Substitutions in a nanobody against a TlpA family disulfide reductase

Our target is a TlpA family protein disulfide reductase from Acidobacteriota: MGNSLRERVVAVGDKAPKFTVRTDRGREVSTTDFGGKVLVVNFWATWCPPCIEEMPSLQAMAQQLGPKGVVVLGVSVDKNDVSYKRFLQQARVSFETSRDPEANISADYGTFKYPETYIIDREGKVRQKIIGPQDWTAPEVIRSIESLL

Our starting nanobody, numbered sequentially along its chain, is: QVQLVESGGGLVQAGGSLRLACIASGRTSDINAMAWFRQAPGKEREFVAAIFFWVDFTYYGESVKGRFTISRDNAKNTVYLQMNRLKPEDTAVYFCAAKTKGRLGFTKSSRYDFWGQGTQVTVSS

Predicted starting complex, target first:
């Protein structure tokens, strides 16, 4: 009845769209847990070559910054659960990840190209949006995430 | 240092097959991906296929997808390119390349640290 909705694209400065997931490792991760954590939300898929290319550095950053209060969450749009789980085992994926096969969370963020990554501060505000792959161990990237702790 | 040596090139009729091999030697433990590129006379170097070493994932250039298969033998530090249903347009010098961590853009030749000397593939009509 009103104007048709256009793609909603989450931008720096926006309040992160809320969600809660139970990850493949059995942990509950929520955007509403802002009281001590910086959340790095990475949208990806096993069929996305640049997602796979950045994954070693994403894992390394997650390991380095995890003790400091950074939580990395992968949100995959893979529809095939068996191949998704096989990939996690092969790649020894060590950060938290969960499937969103209907792409509901991706749609709420306006993410249609992968990878895209959102860095969400302790107050639930988006502080960075990274389109495309990143070297997550680059010193400037590490410093920018650490600045939010 | 990493050294790459290609083999398996040659002359083949259209519709035929060839299998290229690339043997890596030296400090190979830091290699995280290998790829094949090709260059025809007067043309820019073209990405053909890549294989990641830390996960079993392969990727192909559009012009060769469905006809070429990249694979590796980790025990021998060897990457293969099986080329089926070859066309005259596949005629080129084929180069093996390897990269270590750091640079993203695995389809860009500028991101690869080590290169072989190339092997000629000629497909006759």
């Amino acid at each position: 009845m009103g104007n048709s909705l256009r793609e909603r694209v989450v931008a720096v400065g926006d309040k992160a769209p809320k969600f809660t997931v139970r990850t493949d490792r059995g942990r509950e991760v929520s955007t509403t847990d802002f009281g001590g954590k910086v959340l790095v939300v990475n949208f990806w898929a096993t069929w996305c070559p640049p997602c796979i290319e950045e994954m070693p550095s994403l894992q390394a950053m997650a390991q380095q910054l995890g003790p400091k209060g950074v939580v990395v969450l992968g949100v995959s749009v893979d529809k095939n659960d068996v191949s998704y789980k096989r990939f996690l085992q092969q790649a020894r994926v060590s950060f938290e990840t969960s499937r969103d096969p209907e792409a509901n969370i991706s749609a709420d963020y306006g993410t249609f190209k992968y990878p895209e990554t959102y860095i969400i501060d302790r107050e639930g505000k988006v502080r960075q949006k990274i389109i495309g792959p990143q070297d997550w161990t680059a010193p400037e990237v590490i410093r920018s995430i650490e600045s939010l702790l | 240092q990493v050294q790459l040596v290609e083999s398996g090139g040659g002359l083949v009729q259209a519709g035929g097959s060839l299998r290229l091999a690339c043997i890596a030697s030296g400090r190979t433990s830091d290699i995280n991906a290998m790829a094949w590129f090709r260059q025809a006379p007067g043309k820019e170097r073209e990405f053909v296929a890549a294989i990641f070493f830390w996960v079993d994932f392969t990727y192909y250039g559009e012009s060769v997808k469905g006809r070429f298969t990249i694979s590796r033998d980790n025990a021998k530090n060897t990457v293969y390119l099986q080329m089926n249903r070859l066309k005259p347009e596949d005629t080129a010098v084929y180069f093996c390349a390897a990269k270590t961590k750091g640079r993203l853009g695995f389809t860009k030749s500028s991101r690869y640290d080590f290169w072989g000397q190339g092997t000629q593939v000629t497909v006759s009509s």

Every structure and binding effect we discuss is predicted by computation, and none is measured.

Our first mutant, L104→F/F106→V/K108→P in CDR3, seems to enhance predicted affinity. The new F104 keeps the leucine's contacts with target E53, P133 and Q134 and adds E54. V106 still meets target P49 but gives up its contact and backbone hydrogen bond with E53, while position 108 has no lasting contact before or after. Over in CDR2, W54 gains a hydrogen bond to the backbone of target I52. We cannot divide the credit, but all three substitutions carry forward in our best design so far, the incumbent.

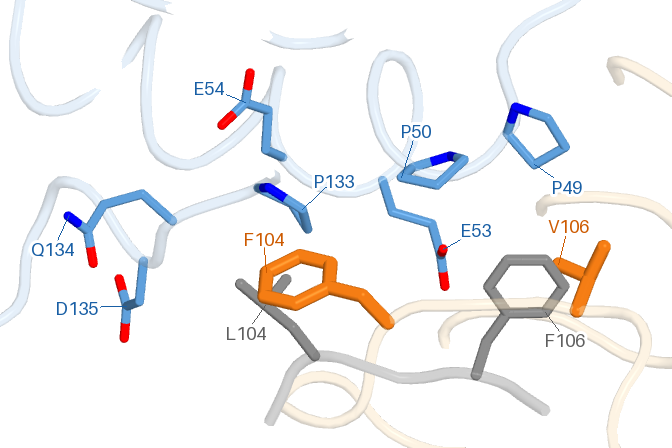
L104→F/F106→V near target P49, E53, E54, P133 and Q134, with old side chains gray, new ones orange and target residues blue. Each close-up shows one of several predicted models, with close polar atoms joined by dashes; the text counts only contacts that most of the models share.

Our model suggests that K101→P enhances recognition of the target. Neither residue makes a lasting contact from this CDR3 position, so contacts do not explain the gain. Proline restricts the backbone and may steady the loop. It joins the incumbent.

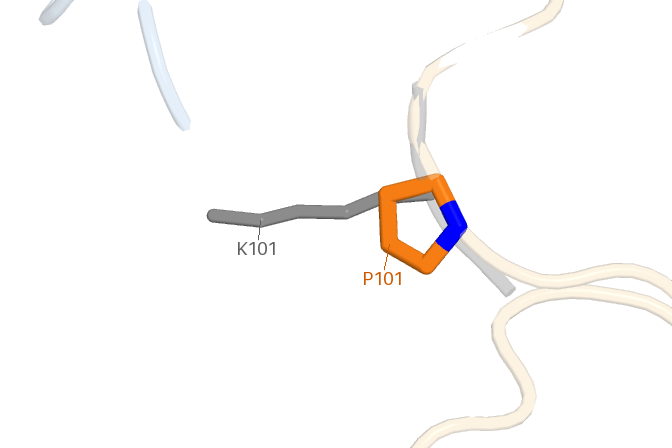
K101→P, with no target residue close enough to be drawn.

Mutant V55→A/F104→L/G105→S, evaluated against the target, gives a large loss in predicted affinity. In the incumbent, V55 lies against target F87, Q90 and A91, and the backbone of G105 hydrogen-bonds to target E53. The mutant cannot be placed reliably on the target. Smaller side chains at 55 and 104 may bury less surface, and serine may strain a turn that suits glycine, but we cannot separate these effects.

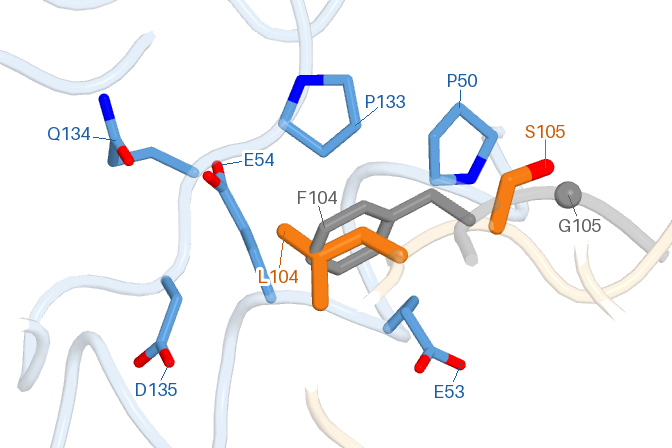
F104→L/G105→S near target P50, E53, E54, P133 and Q134.

The V55→W/K99→L/F104→M mutant should bind far less tightly than the incumbent, by our prediction. Again there is no trustworthy bound structure. Leucine cannot replace the salt bridge between binder K99 and target E53, tryptophan may crowd the valine's site, and methionine trades a flat ring for a flexible chain. Any of these could contribute.

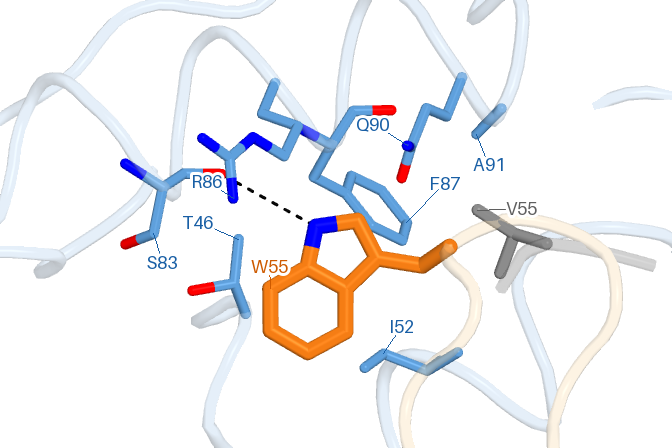
V55→W near target I52, F87, Q90 and A91.

Next we compute F52→R/F57→L/Y59→V against the incumbent, and the outcome is strongly negative for binding. These CDR2 rings cover a largely nonpolar patch of the target: F52 meets P49, I52 and E53; F57 meets T46, R86 and F87; and Y59 meets W47 and P49 and hydrogen-bonds to the T46 backbone. The mutant's placement is too uncertain to read. Removing all three rings while adding a charge plausibly costs too much hydrophobic contact.

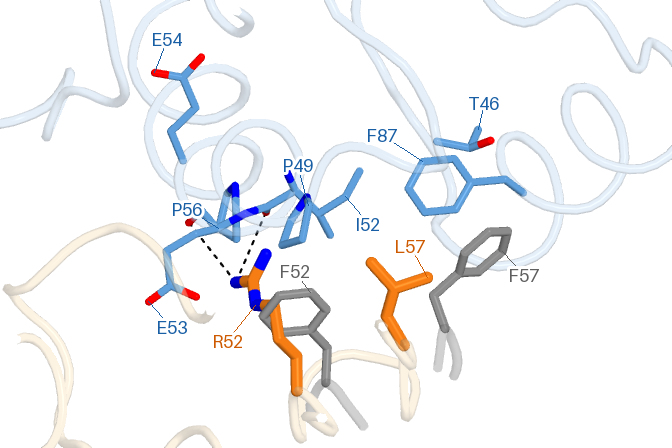
F52→R/F57→L near target T46, P49, I52, E53 and F87.

F52→L/Y59→Q/G105→S seems to diminish predicted affinity sharply. L52 keeps target I52 and E53 but loses P49. Q59 keeps P49 but loses both W47 and the hydrogen bond to T46. S105 preserves the backbone bond to target E53. Binder W54 and V55 also lose contacts, so the damage appears to spread along CDR2, though no single substitution can be blamed.

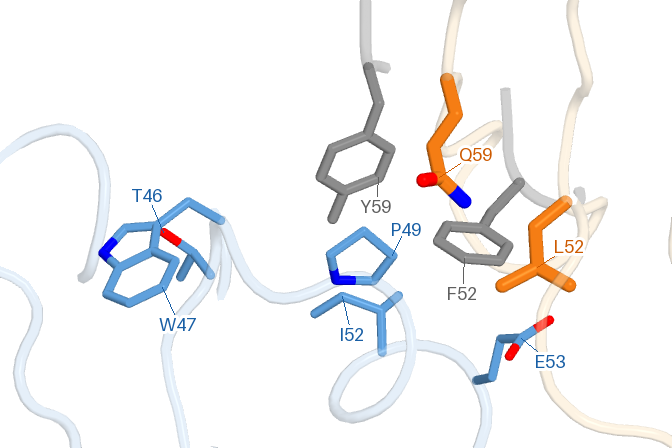
F52→L/Y59→Q near target T46, W47, P49, I52 and E53.

Our model suggests that Y59→V alone hinders recognition of the target. Valine still touches target P49, but the W47 contact and the hydrogen bond to T46 disappear, and binder F57 shifts from T46 toward P49 and I52. We infer that tyrosine's reach and hydroxyl help seat this edge of the interface.

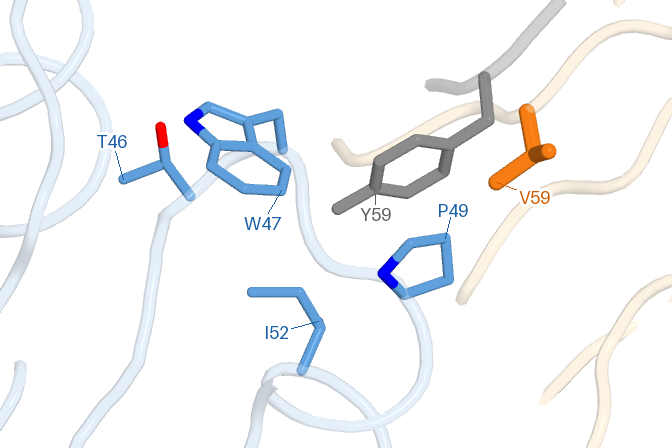
Y59→V near target T46, W47, P49 and I52.

Mutant V106→A, set against the target, shows a large loss in computed affinity. Where valine rests against target P49, alanine only grazes P49 and E53. Binder Y59 also loses its hold on target T46 and W47. A methyl group is probably too small to fill this space and support the neighboring contacts.

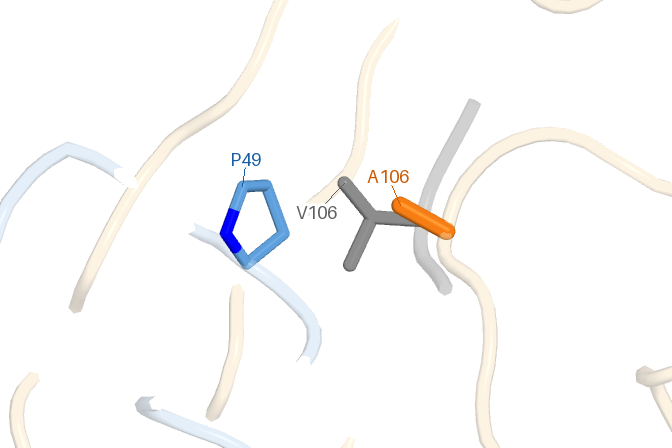
V106→A beside target P49.

The V106→I mutant is expected to bind about as well as the incumbent. Isoleucine, also branched at the beta carbon, makes the same contact with target P49. Its extra carbon seems tolerated without adding anything, and valine stays.

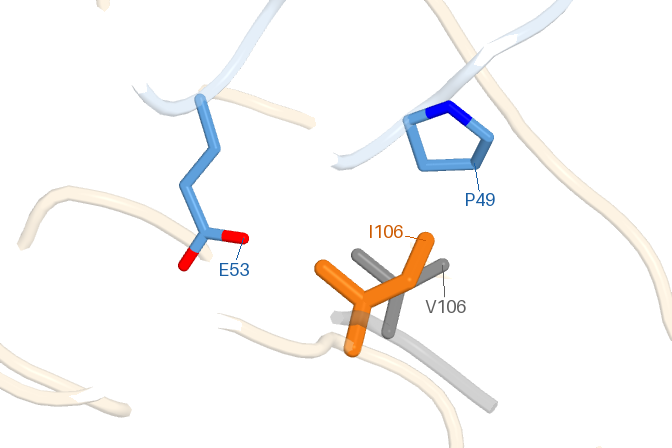
V106→I near target P49 and E53.

When we compute F57→L/K99→H/R103→H against the incumbent, the outcome is strongly negative for binding. No dependable binding arrangement emerges. The mutant gives up the ring beside target T46, R86 and F87, along with the lysine that pairs with target E53 and an arginine that only brushes it. Histidine, mostly uncharged at neutral pH, is probably a poor partner for that glutamate, although its role is not isolated.

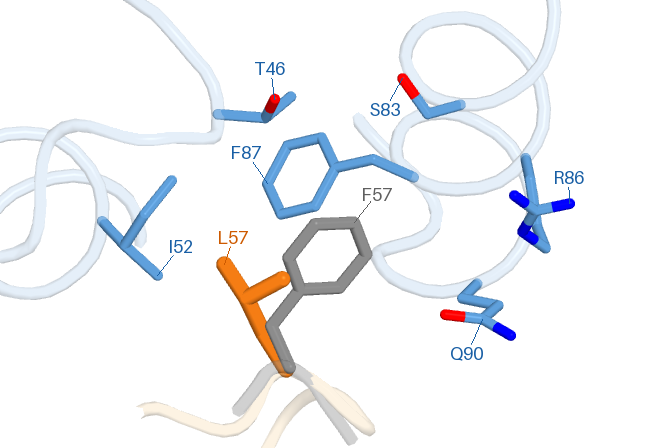
F57→L near target T46, I52, R86 and F87.

F52→I seems to enhance predicted affinity. The isoleucine meets the same target residues as the phenylalanine: P49, I52 and E53. The gains lie elsewhere, as binder V55 forms a backbone hydrogen bond with target Q90 and binder F104 reaches target P50. This compact side chain may let both loops settle closer. Shape could matter too, since leucine missed P49, albeit alongside other substitutions. The isoleucine enters the incumbent.

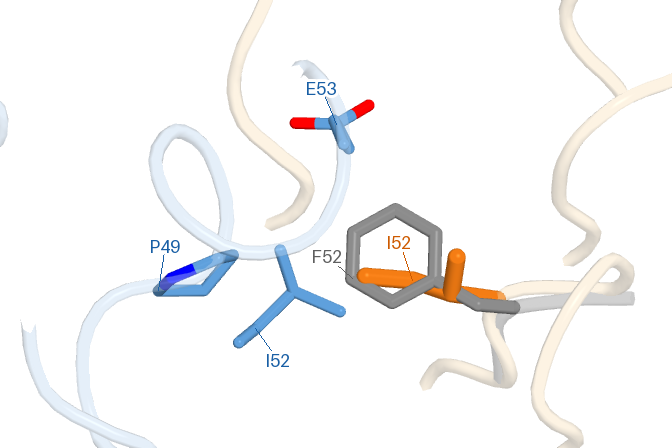
F52→I near target P49, I52 and E53.

Our model suggests that F57→P hinders recognition of the target. Phenylalanine spans target T46 and F87, whereas proline merely skims target I52. The hydrogen bonds from binder W54 and V55 vanish as well. Proline probably both removes useful surface and distorts CDR2, a reminder that its benefit at 101 need not transfer.

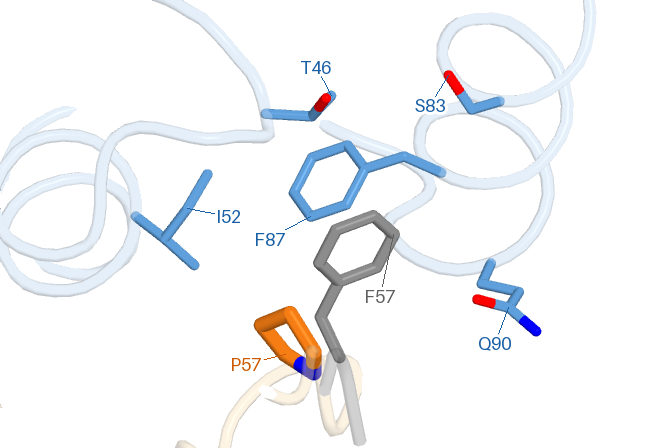
F57→P near target T46, I52 and F87.

Mutant W54→L, assessed against the target, shows a loss in predicted affinity. Leucine retains target I52, M55, P56 and A91, but loses F87 and the hydrogen bond to the I52 backbone. The bond between binder V55 and target Q90 goes too. Hydrophobicity alone seems insufficient here, where tryptophan offers both a broad ring and an NH donor.

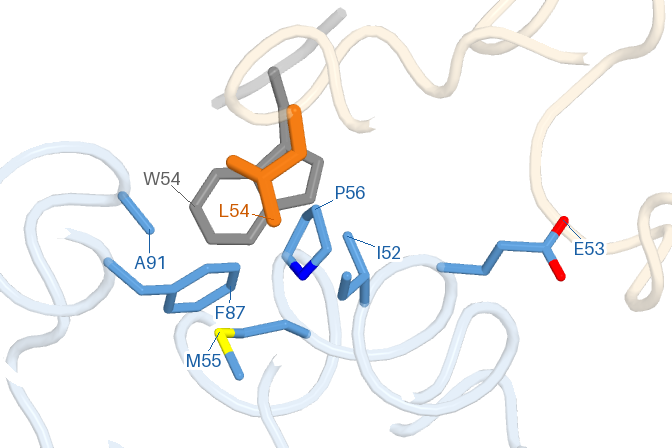
W54→L near target I52, M55, P56, F87 and A91.

The F104→D mutant should bind less tightly than the incumbent, according to the model. Aspartate keeps target P50 and P133 but loses E53, E54 and Q134, and a new hydrogen bond from binder N32 to target E53 does not compensate. A short acidic side chain covers less surface and is likely repelled by those glutamates.

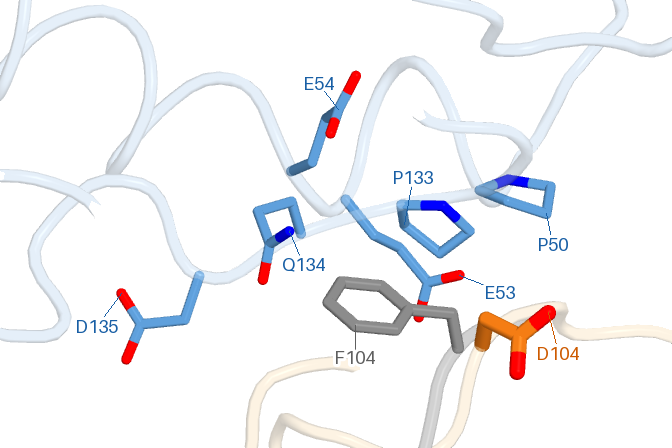
F104→D near target P50, E53, E54, P133 and Q134.

We compute V106→F against the incumbent, and the outcome is strongly negative for binding. This return to the starting residue keeps target P49 and adds E53, but binder I52 loses both of those partners, and binder W54 loses target F87. The ring appears to displace its neighbors. Together with the alanine and isoleucine results, this points to a site that suits a medium-sized side chain.

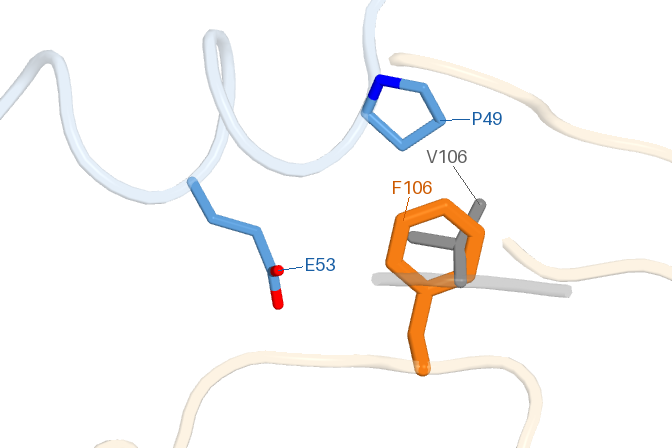
V106→F near target P49 and E53.

Our best design overall carries F52→I/K101→P/L104→F/F106→V/K108→P. It is predicted to bind far better than the starting nanobody, with a confidently modelled interface, and its sequence is: QVQLVESGGGLVQAGGSLRLACIASGRTSDINAMAWFRQAPGKEREFVAAIIFWVDFTYYGESVKGRFTISRDNAKNTVYLQMNRLKPEDTAVYFCAAKTPGRFGVTPSSRYDFWGQGTQVTVSS

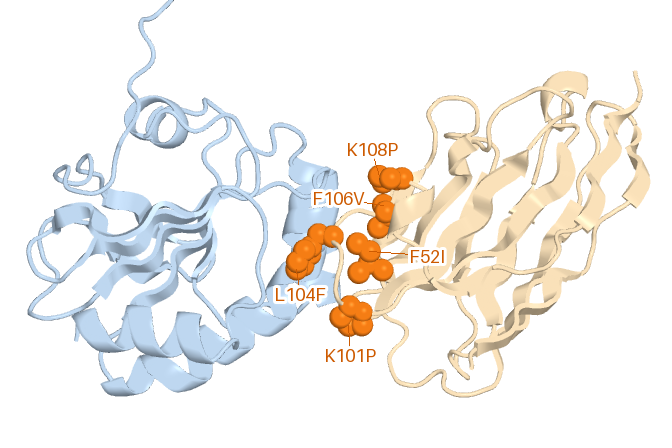
The whole final complex, with the target pale blue, the binder pale orange and side chains that differ from the start as orange spheres.

So what does this target want? The predictions favor close nonpolar contact around its helical residues P49, I52 and F87, secured by hydrogen bonds to its backbone. In the binder's CDR2, that means isoleucine at 52, tryptophan at 54, phenylalanine at 57 and tyrosine at 59. In CDR3, they favor phenylalanine at 104, valine or isoleucine at 106, and proline at 101, away from the contact surface. Binder V55 meets target F87, Q90 and A91, while binder K99 and G105 hold target E53. All three look worth keeping, though we see them changed only in combination.

The predictions argue against leucine at 54, proline at 57, valine at 59, an acid at 104, and anything as small as alanine or as bulky as phenylalanine at 106. Above all, they favor side chains that fit their own site while leaving their neighbors' contacts intact.